User: The target is A2Z18_04370, a bacterial protein of the uncharacterized UPF0102 family, and the chain shown may be only one domain of it. The binder is a 76-residue minibinder. Here are the two chains I'm starting from.
Target sequence: MAAASELGKRGYRIIGSNYRCRSGEIDLIARDGDTLVFVEVRCKRTADYGTPAESITQAKQQKLAATAQHYLIEHGLEDVDCRFDVAEVSPANGGLAVHVIRDAFSV
Starting binder: LARFKNRNYSRKSRELFAIIREMRKVFRKEVNKLREARREGLISEKERKELFEIVADAQIDFEFGVMRRIEAEEAQ

Predicted starting complex, target first:
């Protein structure tokens, strides 16, 4: 919820959530202009501050890539530019803070 | 790393990307045939989904296999 709201403020247009197939699950799917963006939402604890998006394991990245590809095939969108973003959600004064890492990894 | 989309792919890698693009067209035609069969009542929605998963899995495996070859080529 907080991640979707923050992405909206940044001009992303959310078009799907919790997409699932045998390969895995994608938390959010959005448009950023002409680019289709697959977003992994992660909780960032205080002890994890400074952890970069590449801390997502290669196995997890591959599952996300396969799941994203399944989405593209299902919707006939194989020719669209794509990327993976990470939305890190952490506690902040009076609520939640969201840090968006654009183009966090590629497969 | 990932933010610098490599426009300097080798000729071999560019040909491998072209193979992916051509095979995407083939897989898309197969998916569309399943949709047509469903619309014409020849298969149920359950059958369409089961067959779609077979086609989608094949496409994903193919593209990942070719992508691994591209990665190996670019690492040289």
């Amino acid at each position: 919820m907080a991640a979707a709201s923050e992405l909206g403020k940044r001009g992303y247009r959310i078009i799907g959530s919790n997409y699932r197939c045998r390969s895995g699950e994608i938390d959010l799917i959005a448009r950023d202009g002409d680019t289709l963006v697959f977003v992994e939402v992660r909780c960032k604890r205080t002890a994890d501050y400074g952890t970069p998006a590449e801390s997502i394991t290669q196995a997890k990245q591959q599952k996300l890539a396969a799941t994203a590809q399944h989405y593209l095939i299902e919707h006939g969108l194989e020719d669209v530019d794509c990327r993976f973003d990470v939305a890190e959600v952490s506690p902040a004064n009076g609520g939640l803070a969201v840090h968006v890492i654009r183009d966090a990894f590629s497969v | 790393l990932a933010r610098f989309k490599n426009r300097n792919y080798s000729r071999k890698s560019r040909e491998l990307f072209a193979i992916i693009r051509e095979m995407r067209k083939v897989f898309r035609k197969e998916v569309n045939k399943l949709r047509e069969a469903r619309r014409e009542g020849l298969i149920s929605e359950k059958e369409r989904k089961e067959l779609f998963e077979i086609v989608a899995d094949a496409q994903i495996d193919f593209e990942f296999g070719v992508m691994r070859r591209i990665e190996a080529e670019e690492a040289q």
What does the site look like?

Advisor: It combines a greasy helical face with an acidic edge. The target's helices offer Ala65, Ala66, Ala68, Gln69, His70, Leu72 and Ile73; strand residues Phe38, Cys82 and Phe84 lie nearby, and a loop carries Glu78, Asp79, Val80 and Asp81. In the starting model, the binder's second helix lays Phe52, Ala56, Gln59, Ile60 and Phe64 on the helical face, while Arg24 and Arg28 on its first helix reach the acidic loop. Everything here, poses and rankings alike, is computed; no experiment stands behind any of it.

User: Start near the binder's N-terminus, in the loop before the first helix. After lysine 5 to histidine, how well does the binder bind?

Advisor: Probably better than before, so this variant becomes the current lead. The contacts don't say why: Lys5 only grazes the target's Cys82, and His5 has no lasting contact at all. Histidine is less strongly charged than lysine, but nothing in the model ties the gain to that.

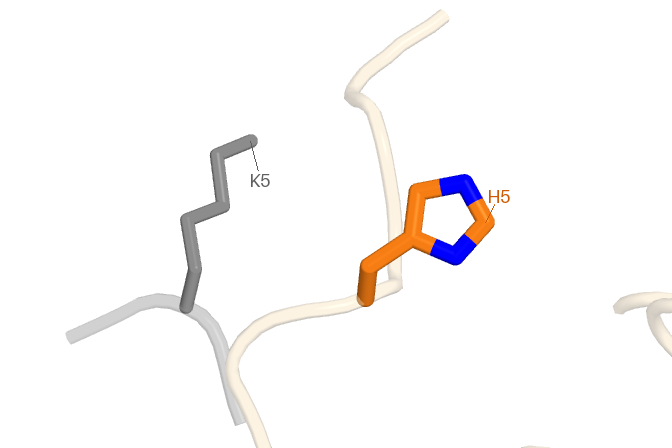
Lysine 5 to histidine, old side chain gray and new one orange, with the old binder laid onto the new pose; no target residue (blue in these close-ups) is near enough to be drawn. Here and below, any dashes link polar atoms that lie close in one sampled model; the description keeps to bonds found in a majority of the models.

User: Now two replacements together: leucine 1 to glutamine, in the same loop, and glutamate 53 to serine, on helix 2. Is this variant a stronger or weaker binder than the current lead?

Advisor: Much weaker, by prediction, so the lead stands. Before the change, Leu1 rests on the target's Gln69 and Phe84, and Glu53 hydrogen-bonds to its His70. Afterwards the model finds no placement it trusts, so there are no new contacts to read. Polar glutamine probably suits the greasy spot under position 1 less well, and serine is too short to replace glutamate's reach, but the pair can't be separated.

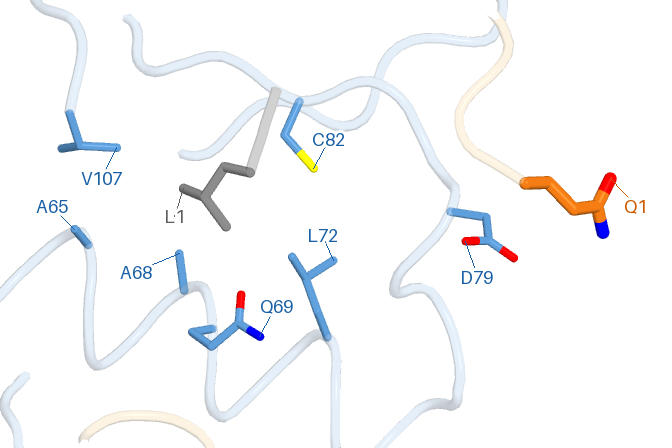
Leucine 1 to glutamine, with the variant laid onto the earlier design's pose, near the target's Gln69, Leu72, Cys82 and Val107.

User: True or false: arginine 3 to lysine, alone, makes the binder a weaker binder of the target?

Advisor: True, and by a wide margin in the predictions; the lead is unchanged. Arg3 sits in the N-terminal loop, lightly touching the target's Val80 and Asp81. With Lys3 the predicted complex loses its definition. Both side chains are positive, so charge alone doesn't seem to be enough here, and such slight contacts don't explain so large a drop.

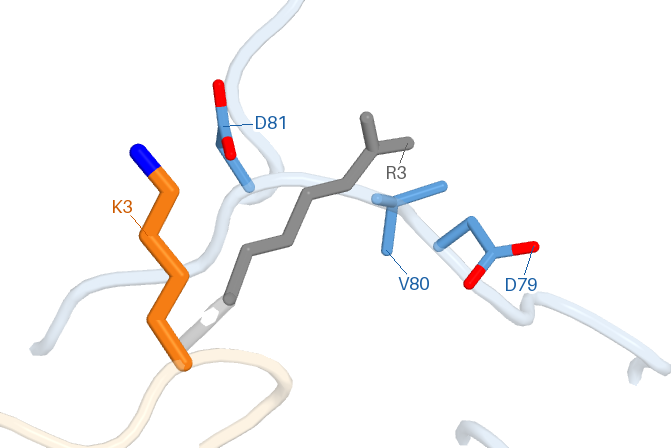
Arginine 3 to lysine, beside the target's Asp79, Val80 and Asp81.

User: Then predict the consequence for target engagement of arginine 3 to asparagine together with glutamate 53 to glutamine.

Advisor: Probably far weaker engagement, and neither replacement is kept. Arg3 has the same light touch on Val80 and Asp81, and Glu53 its hydrogen bond to the target's His70; the variant yields no dependable pose. Asparagine brings no positive charge to an acidic loop, a plausible handicap. Glutamine keeps glutamate's length but not its charge, and its share of the loss is unknown.

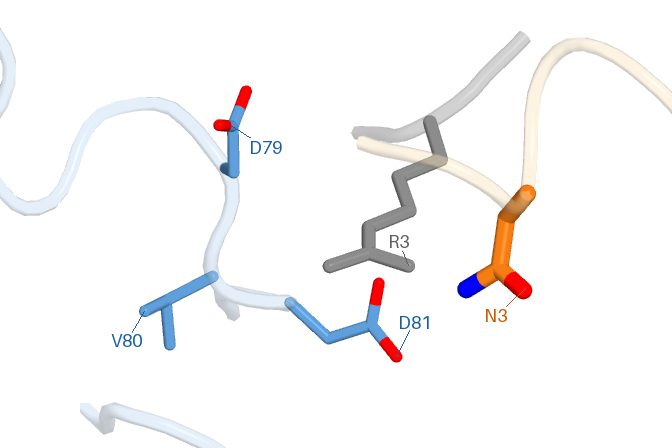
Arginine 3 to asparagine, with the variant laid onto the earlier design's pose, beside the target's Asp79, Val80 and Asp81.

User: Would a variant with leucine 1 to phenylalanine and alanine 2 to glycine be preferred over the current lead for engaging the target?

Advisor: Yes, it is predicted to bind better, and it becomes the lead. Leu1 covers the target's Gln69 and Phe84; Phe1 covers those plus Leu72, Cys82 and Val107. Ala2 has no lasting contact, while Gly2 lightly meets Leu72, Glu78, Val80 and Cys82. A larger nonpolar side chain plausibly suits this greasy patch, though the gain belongs to the pair.

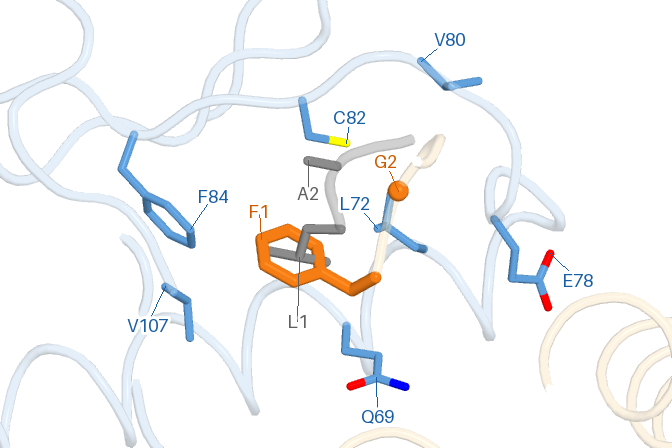
Leucine 1 to phenylalanine and alanine 2 to glycine, among the target's Gln69, Leu72, Val80, Cys82, Phe84 and Val107.

User: In which direction does asparagine 6 to methionine push binding?

Advisor: Downward, and steeply, according to the model, so Asn6 stays. This loop residue has no lasting contact with the target, yet with Met6 the binder can't be placed with any confidence. The contacts don't account for that. Methionine swaps a polar side chain for a nonpolar one, which might matter within the binder itself, but that is only a guess.

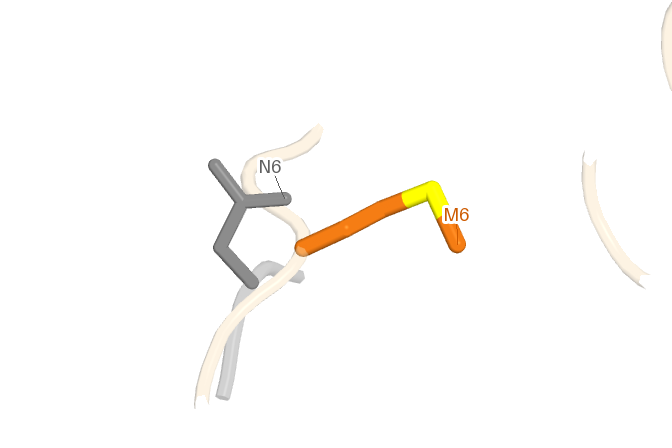
Asparagine 6 to methionine, with the variant laid onto the earlier design's pose; no target residue is near enough to be drawn.

User: After phenylalanine 1 back to leucine, plus aspartate 57 to glutamate on helix 2, how well does the binder bind?

Advisor: Probably better than before, and both replacements are carried forward. Leu1 now rests on the target's Ala68, Gln69, Leu72 and Phe84, giving up Phe1's contacts with Cys82 and Val107. At position 57 the salt bridge to the target's Arg22 is there before and after, as expected when one acid replaces another. Which replacement brings the gain isn't clear.

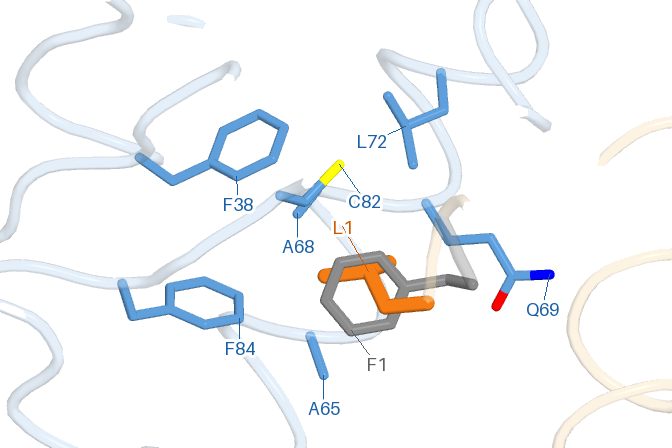
Phenylalanine 1 to leucine, near the target's Phe38, Ala68, Gln69, Leu72 and Phe84.

User: Take leucine 1 to phenylalanine again, now with arginine 28 to histidine on helix 1. Is that variant stronger or weaker than the current lead?

Advisor: Far weaker, the predictions say, and the lead keeps Leu1 and Arg28. Arg28 forms a salt bridge with the target's Glu78, and Leu1 has its greasy contacts; the variant has no reliable pose to compare. Since Phe1 was part of an earlier lead, the loss of arginine's firm positive charge is the likelier problem, though this pairing doesn't prove it.

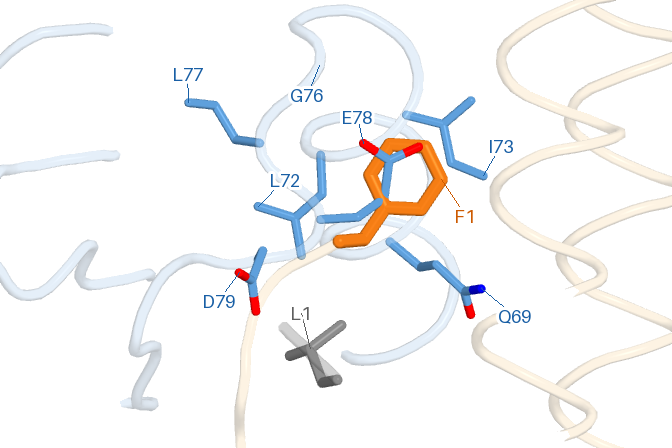
Leucine 1 to phenylalanine, with the variant laid onto the earlier design's pose, near the target's Gln69, Leu72, Ile73 and Glu78.

User: True or false: arginine 28 to isoleucine with glutamate 57 to aspartate makes the binder a weaker binder?

Advisor: True, and the predicted drop is large; neither is adopted. Isoleucine is uncharged, so it can't keep Arg28's salt bridge with the target's Glu78. Asp57 could in principle still pair with Arg22, as it did in earlier leads. That makes position 28 the likelier culprit, but the model settles on no pose that would show it.

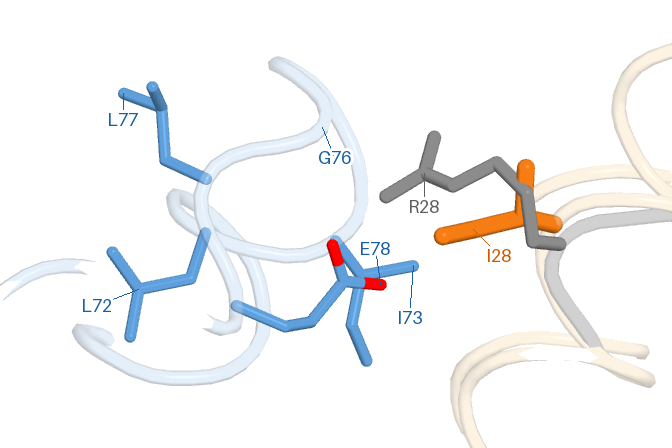
Arginine 28 to isoleucine, with the variant laid onto the earlier design's pose, near the target's Leu72, Ile73, Gly76 and Glu78.

User: Further along helix 2, predict the consequence of glutamate 63 to methionine and phenylalanine 64 to leucine together.

Advisor: Probably much weaker engagement, so the lead holds. Glu63 hydrogen-bonds to the target's Gln69 and lies against it, while Phe64 covers Ala65 and Ala66. No trustworthy pose comes out of the variant. Methionine is nonpolar and a poor stand-in for that hydrogen bond; leucine stays greasy but is smaller and not aromatic. Either or both could be costly.

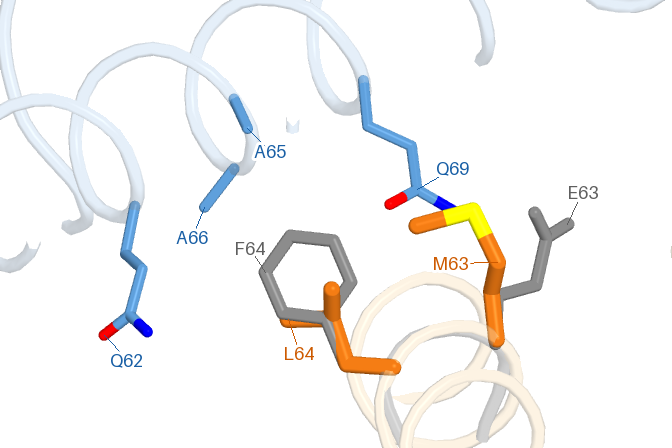
Glutamate 63 to methionine and phenylalanine 64 to leucine, with the variant laid onto the earlier design's pose, near the target's Gln62, Ala65, Ala66 and Gln69.

User: Would a variant with arginine 24 to tyrosine, on helix 1, and glutamine 59 to tyrosine, on helix 2, be preferred over the current lead?

Advisor: No, the lead is predicted to bind far better. Arg24's side chain hydrogen-bonds to the backbone of the target's Glu78 and lies against that residue; Gln59 rests on Ile73. With two tyrosines the interface can't be modelled with confidence. Tyrosine lacks the positive charge that suits a spot beside Glu78, a reasonable suspicion for position 24, while the part played by Tyr59 stays open.

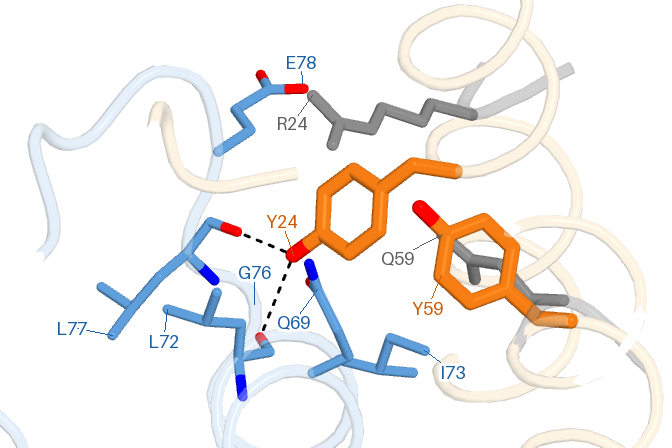
Arginine 24 to tyrosine and glutamine 59 to tyrosine, near the target's Gln69, Ile73, Gly76 and Glu78.

User: And in which direction do glutamate 53 to aspartate and glutamine 59 to glutamate push binding?

Advisor: Sharply downward, as predicted, and both are dropped. Glu53 hydrogen-bonds to the target's His70 and packs against it; Gln59 leans on Ile73. The variant leaves the binder without a settled position. Aspartate keeps the charge but is shorter, so it may not reach His70, and Glu59 would set a negative charge against a greasy isoleucine. The two effects are entangled.

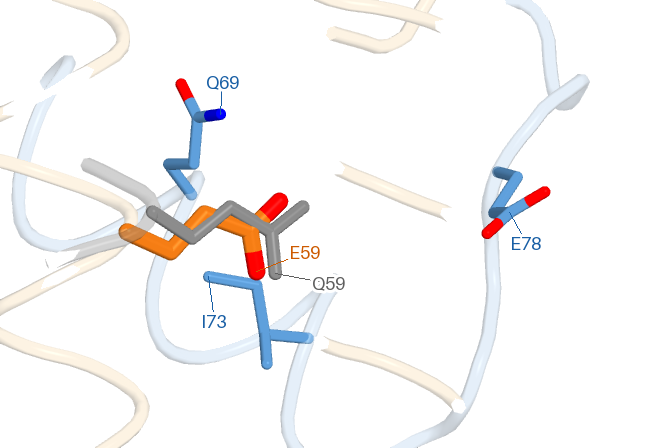
Glutamine 59 to glutamate, near the target's Gln69, Ile73 and Glu78.

User: Back to helix 1. After arginine 35 to histidine, how well does the binder bind?

Advisor: Probably better than before, and His35 joins the lead. That is surprising from the contacts: Arg35's side chain hydrogen-bonds to the backbone of the target's Glu74, and His35 holds on to nothing there. The model gains despite losing a visible bond, and the contacts offer no reason. What they do suggest is that this hydrogen bond is dispensable.

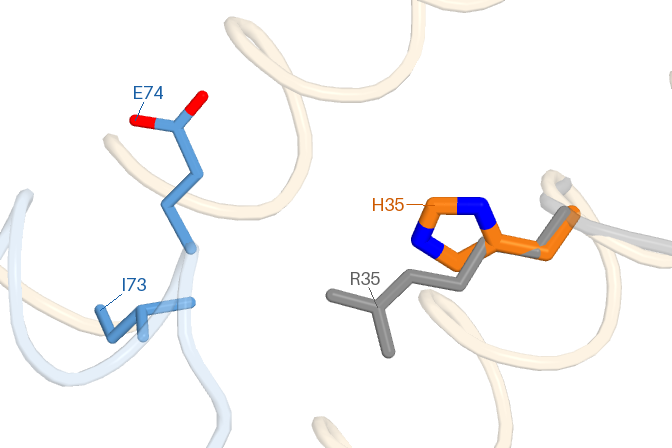
Arginine 35 to histidine, near the target's Ile73 and Glu74.

User: Is a variant with arginine 24 to histidine and phenylalanine 64 to lysine stronger or weaker than the current lead?

Advisor: Weaker by a long way, in the model's estimate; the lead keeps Arg24 and Phe64. Arg24 gives up its hydrogen bond to Glu78's backbone, Phe64 its cover over the target's Ala65 and Ala66, and neither newcomer finds a lasting contact. The whole binder shifts, and Leu1 loses Ala68 while Arg3 loses its backbone-to-backbone hydrogen bond with Val80. A charged lysine is probably a poor match for bare alanines, but the damage is shared.

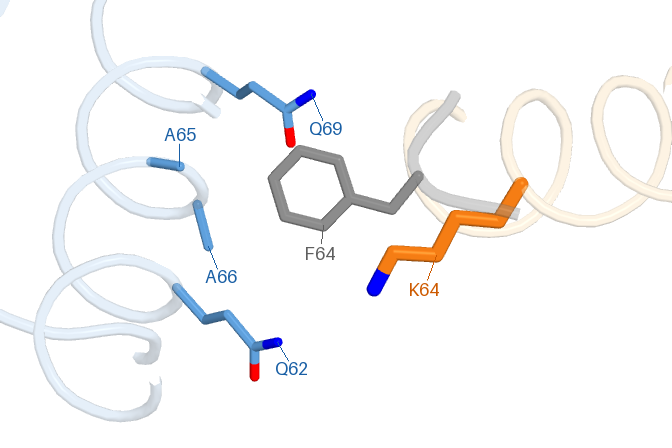
Phenylalanine 64 to lysine, near the target's Gln62, Ala65, Ala66 and Gln69.

User: True or false: arginine 3 to histidine with glutamate 57 to leucine makes the binder a weaker binder?

Advisor: True, and much weaker by prediction, so neither is kept. In the current lead Arg3 is heavily engaged, with salt bridges to the target's Asp79 and Asp81 and backbone-to-backbone hydrogen bonds with Glu78 and Val80. His3 keeps a side-chain hydrogen bond to Asp79's backbone and gains one to Asp81, but those salt bridges and backbone bonds go. His5 also loses its hydrogen bond to Asp81, and Leu57 no longer meets Arg22. Weaker charge pairing is a likely factor, from either position.

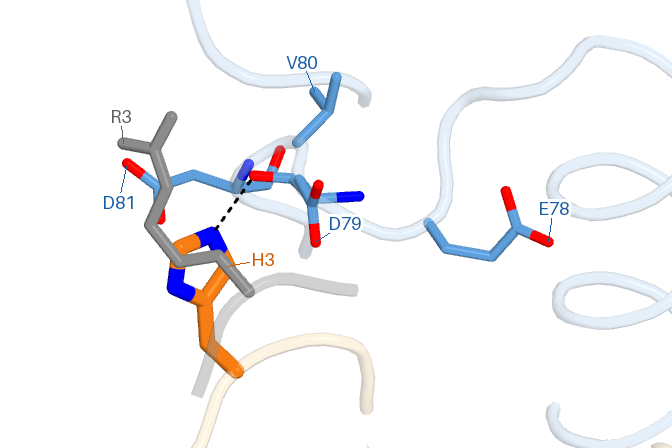
Arginine 3 to histidine, among the target's Glu78, Asp79, Val80 and Asp81.

User: Here is a subtle one on helix 2: predict the consequence of isoleucine 60 to leucine.

Advisor: Probably far weaker engagement, and Ile60 remains. It packs against the target's Gln69, His70 and Ile73; with Leu60 the model loses its grip on the complex. The two side chains have the same atoms and the same greasy character and differ only in branching, so shape is the likely issue. How the fit fails can't be seen.

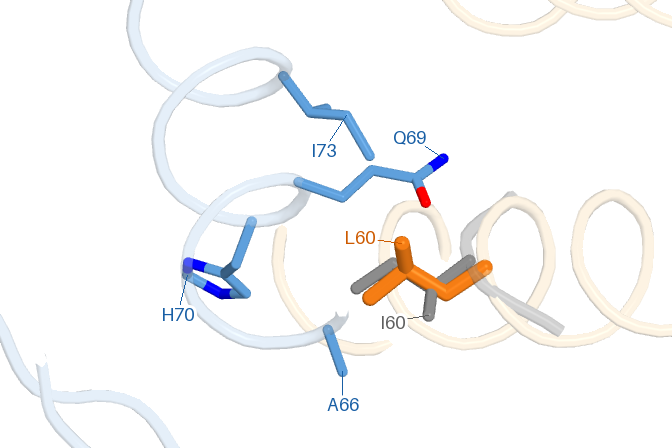
Isoleucine 60 to leucine, with the variant laid onto the earlier design's pose, near the target's Ala66, Gln69, His70 and Ile73.

User: Would phenylalanine 52 to tyrosine with glutamate 53 to aspartate be preferred over the current lead?

Advisor: No, the lead is expected to bind much better. Phe52 covers the target's His70, Ile73 and Glu74, and Glu53 hydrogen-bonds to His70. The variant gives no firm pose. Tyrosine stays aromatic but adds a polar hydroxyl, which may be unwelcome in a greasy contact, and aspartate is again the shorter acid. Neither can be blamed alone.

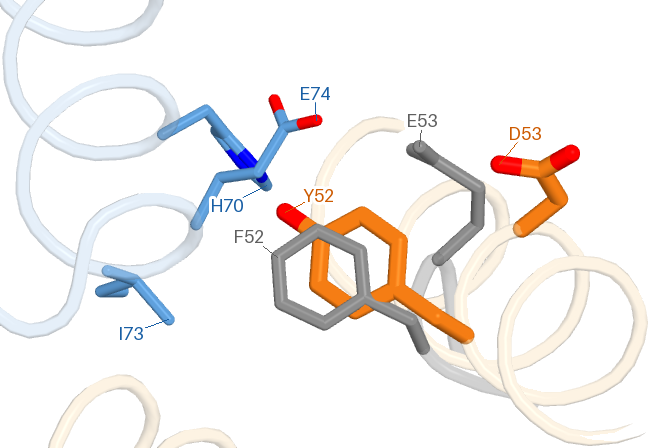
Phenylalanine 52 to tyrosine and glutamate 53 to aspartate, near the target's His70, Ile73 and Glu74.

User: In which direction does glycine 2 to glutamine push binding?

Advisor: Strongly downward in the predictions, so Gly2 stays. Gly2 lightly meets the target's Leu72, Glu78, Val80 and Cys82; Gln2 keeps only Val80 and Cys82. The bigger change is next door, where Arg3 loses its salt bridge with Asp79 and its side-chain hydrogen bond to that residue's backbone. A bulkier side chain at position 2 probably disturbs its neighbor.

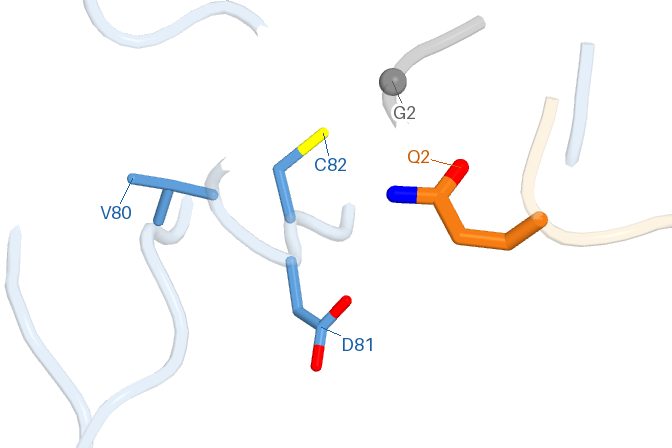
Glycine 2 to glutamine, with the old binder laid onto the new pose, near the target's Val80, Asp81 and Cys82.

User: After glutamine 59 to phenylalanine and phenylalanine 64 to threonine, how well does the binder bind?

Advisor: Probably far less well than before, and the lead is untouched. Gln59 rests on the target's Ile73 and Phe64 on Ala65 and Ala66, but the variant has no pose worth reading. Threonine is smaller and more polar than phenylalanine, so it likely covers the alanines poorly. Phe59 might seem suited to an isoleucine, yet nothing here shows whether it helps or hurts.

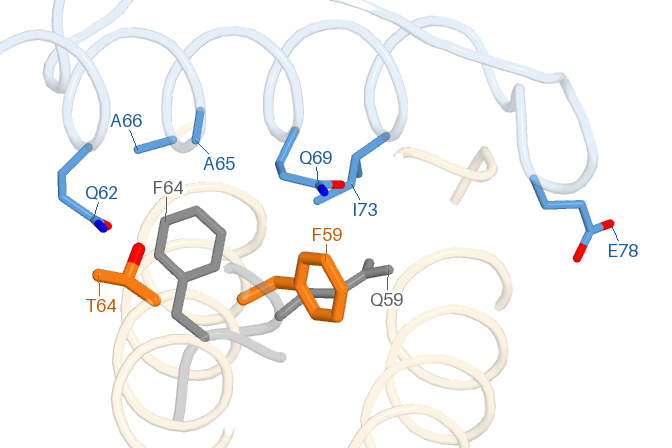
Glutamine 59 to phenylalanine and phenylalanine 64 to threonine, near the target's Gln62, Ala65, Ala66, Gln69 and Ile73.

User: Which design is the best, then?

Advisor: The one that took up arginine 35 to histidine. Against the starting binder it carries glycine 2, histidine 5, histidine 35 and glutamate 57, with leucine back at position 1, and it is predicted to be far better than the start.
Final binder: LGRFHNRNYSRKSRELFAIIREMRKVFRKEVNKLHEARREGLISEKERKELFEIVAEAQIDFEFGVMRRIEAEEAQ

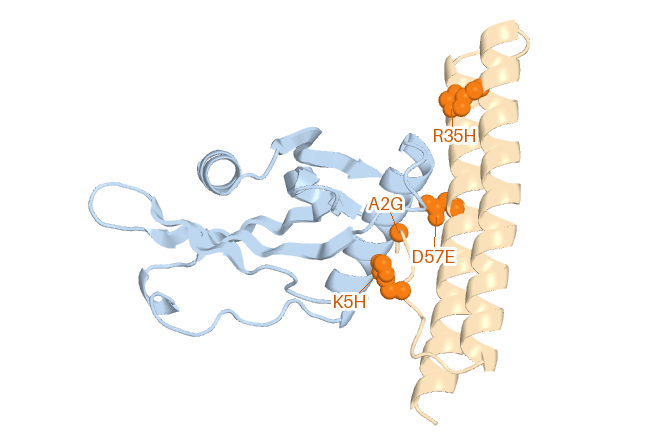
The whole final complex, target pale blue and binder pale orange, with the side chains that differ from the start as orange spheres.

User: So what does this target want from a binder?

Advisor: The predictions favor matching its two halves. The acidic loop, Glu78 to Asp81, wants arginine. Position 3 is the clearest case, since even lysine alone fails there, and histidine and asparagine fail in company. Arg24 and Arg28 look similar, though each was only replaced alongside something else.

The helical face wants nonpolar side chains of the right shape: Ile60, which even leucine can't replace, and, with less certainty, Phe52 and Phe64. Position 1 accepts leucine or phenylalanine, while glutamine was part of a failing pair. Glu53 and Glu63 are best kept for their hydrogen bonds to His70 and Gln69, and Gln59 is best left alone, although every test of these three was a joint one.

Position 2 favors a small residue, with glycine in the best design and glutamine clearly harmful. Position 57 accepts either acid facing Arg22. Positions 5 and 35 are more forgiving, and histidine is favored at both for reasons the contacts don't show. Asn6 is a warning that a residue can matter without touching the target.

What to avoid, then, is giving up arginine's charge at the acidic loop, placing polar or charged side chains over the alanines, adding bulk beside Arg3, and assuming that a similar side chain will do the same job.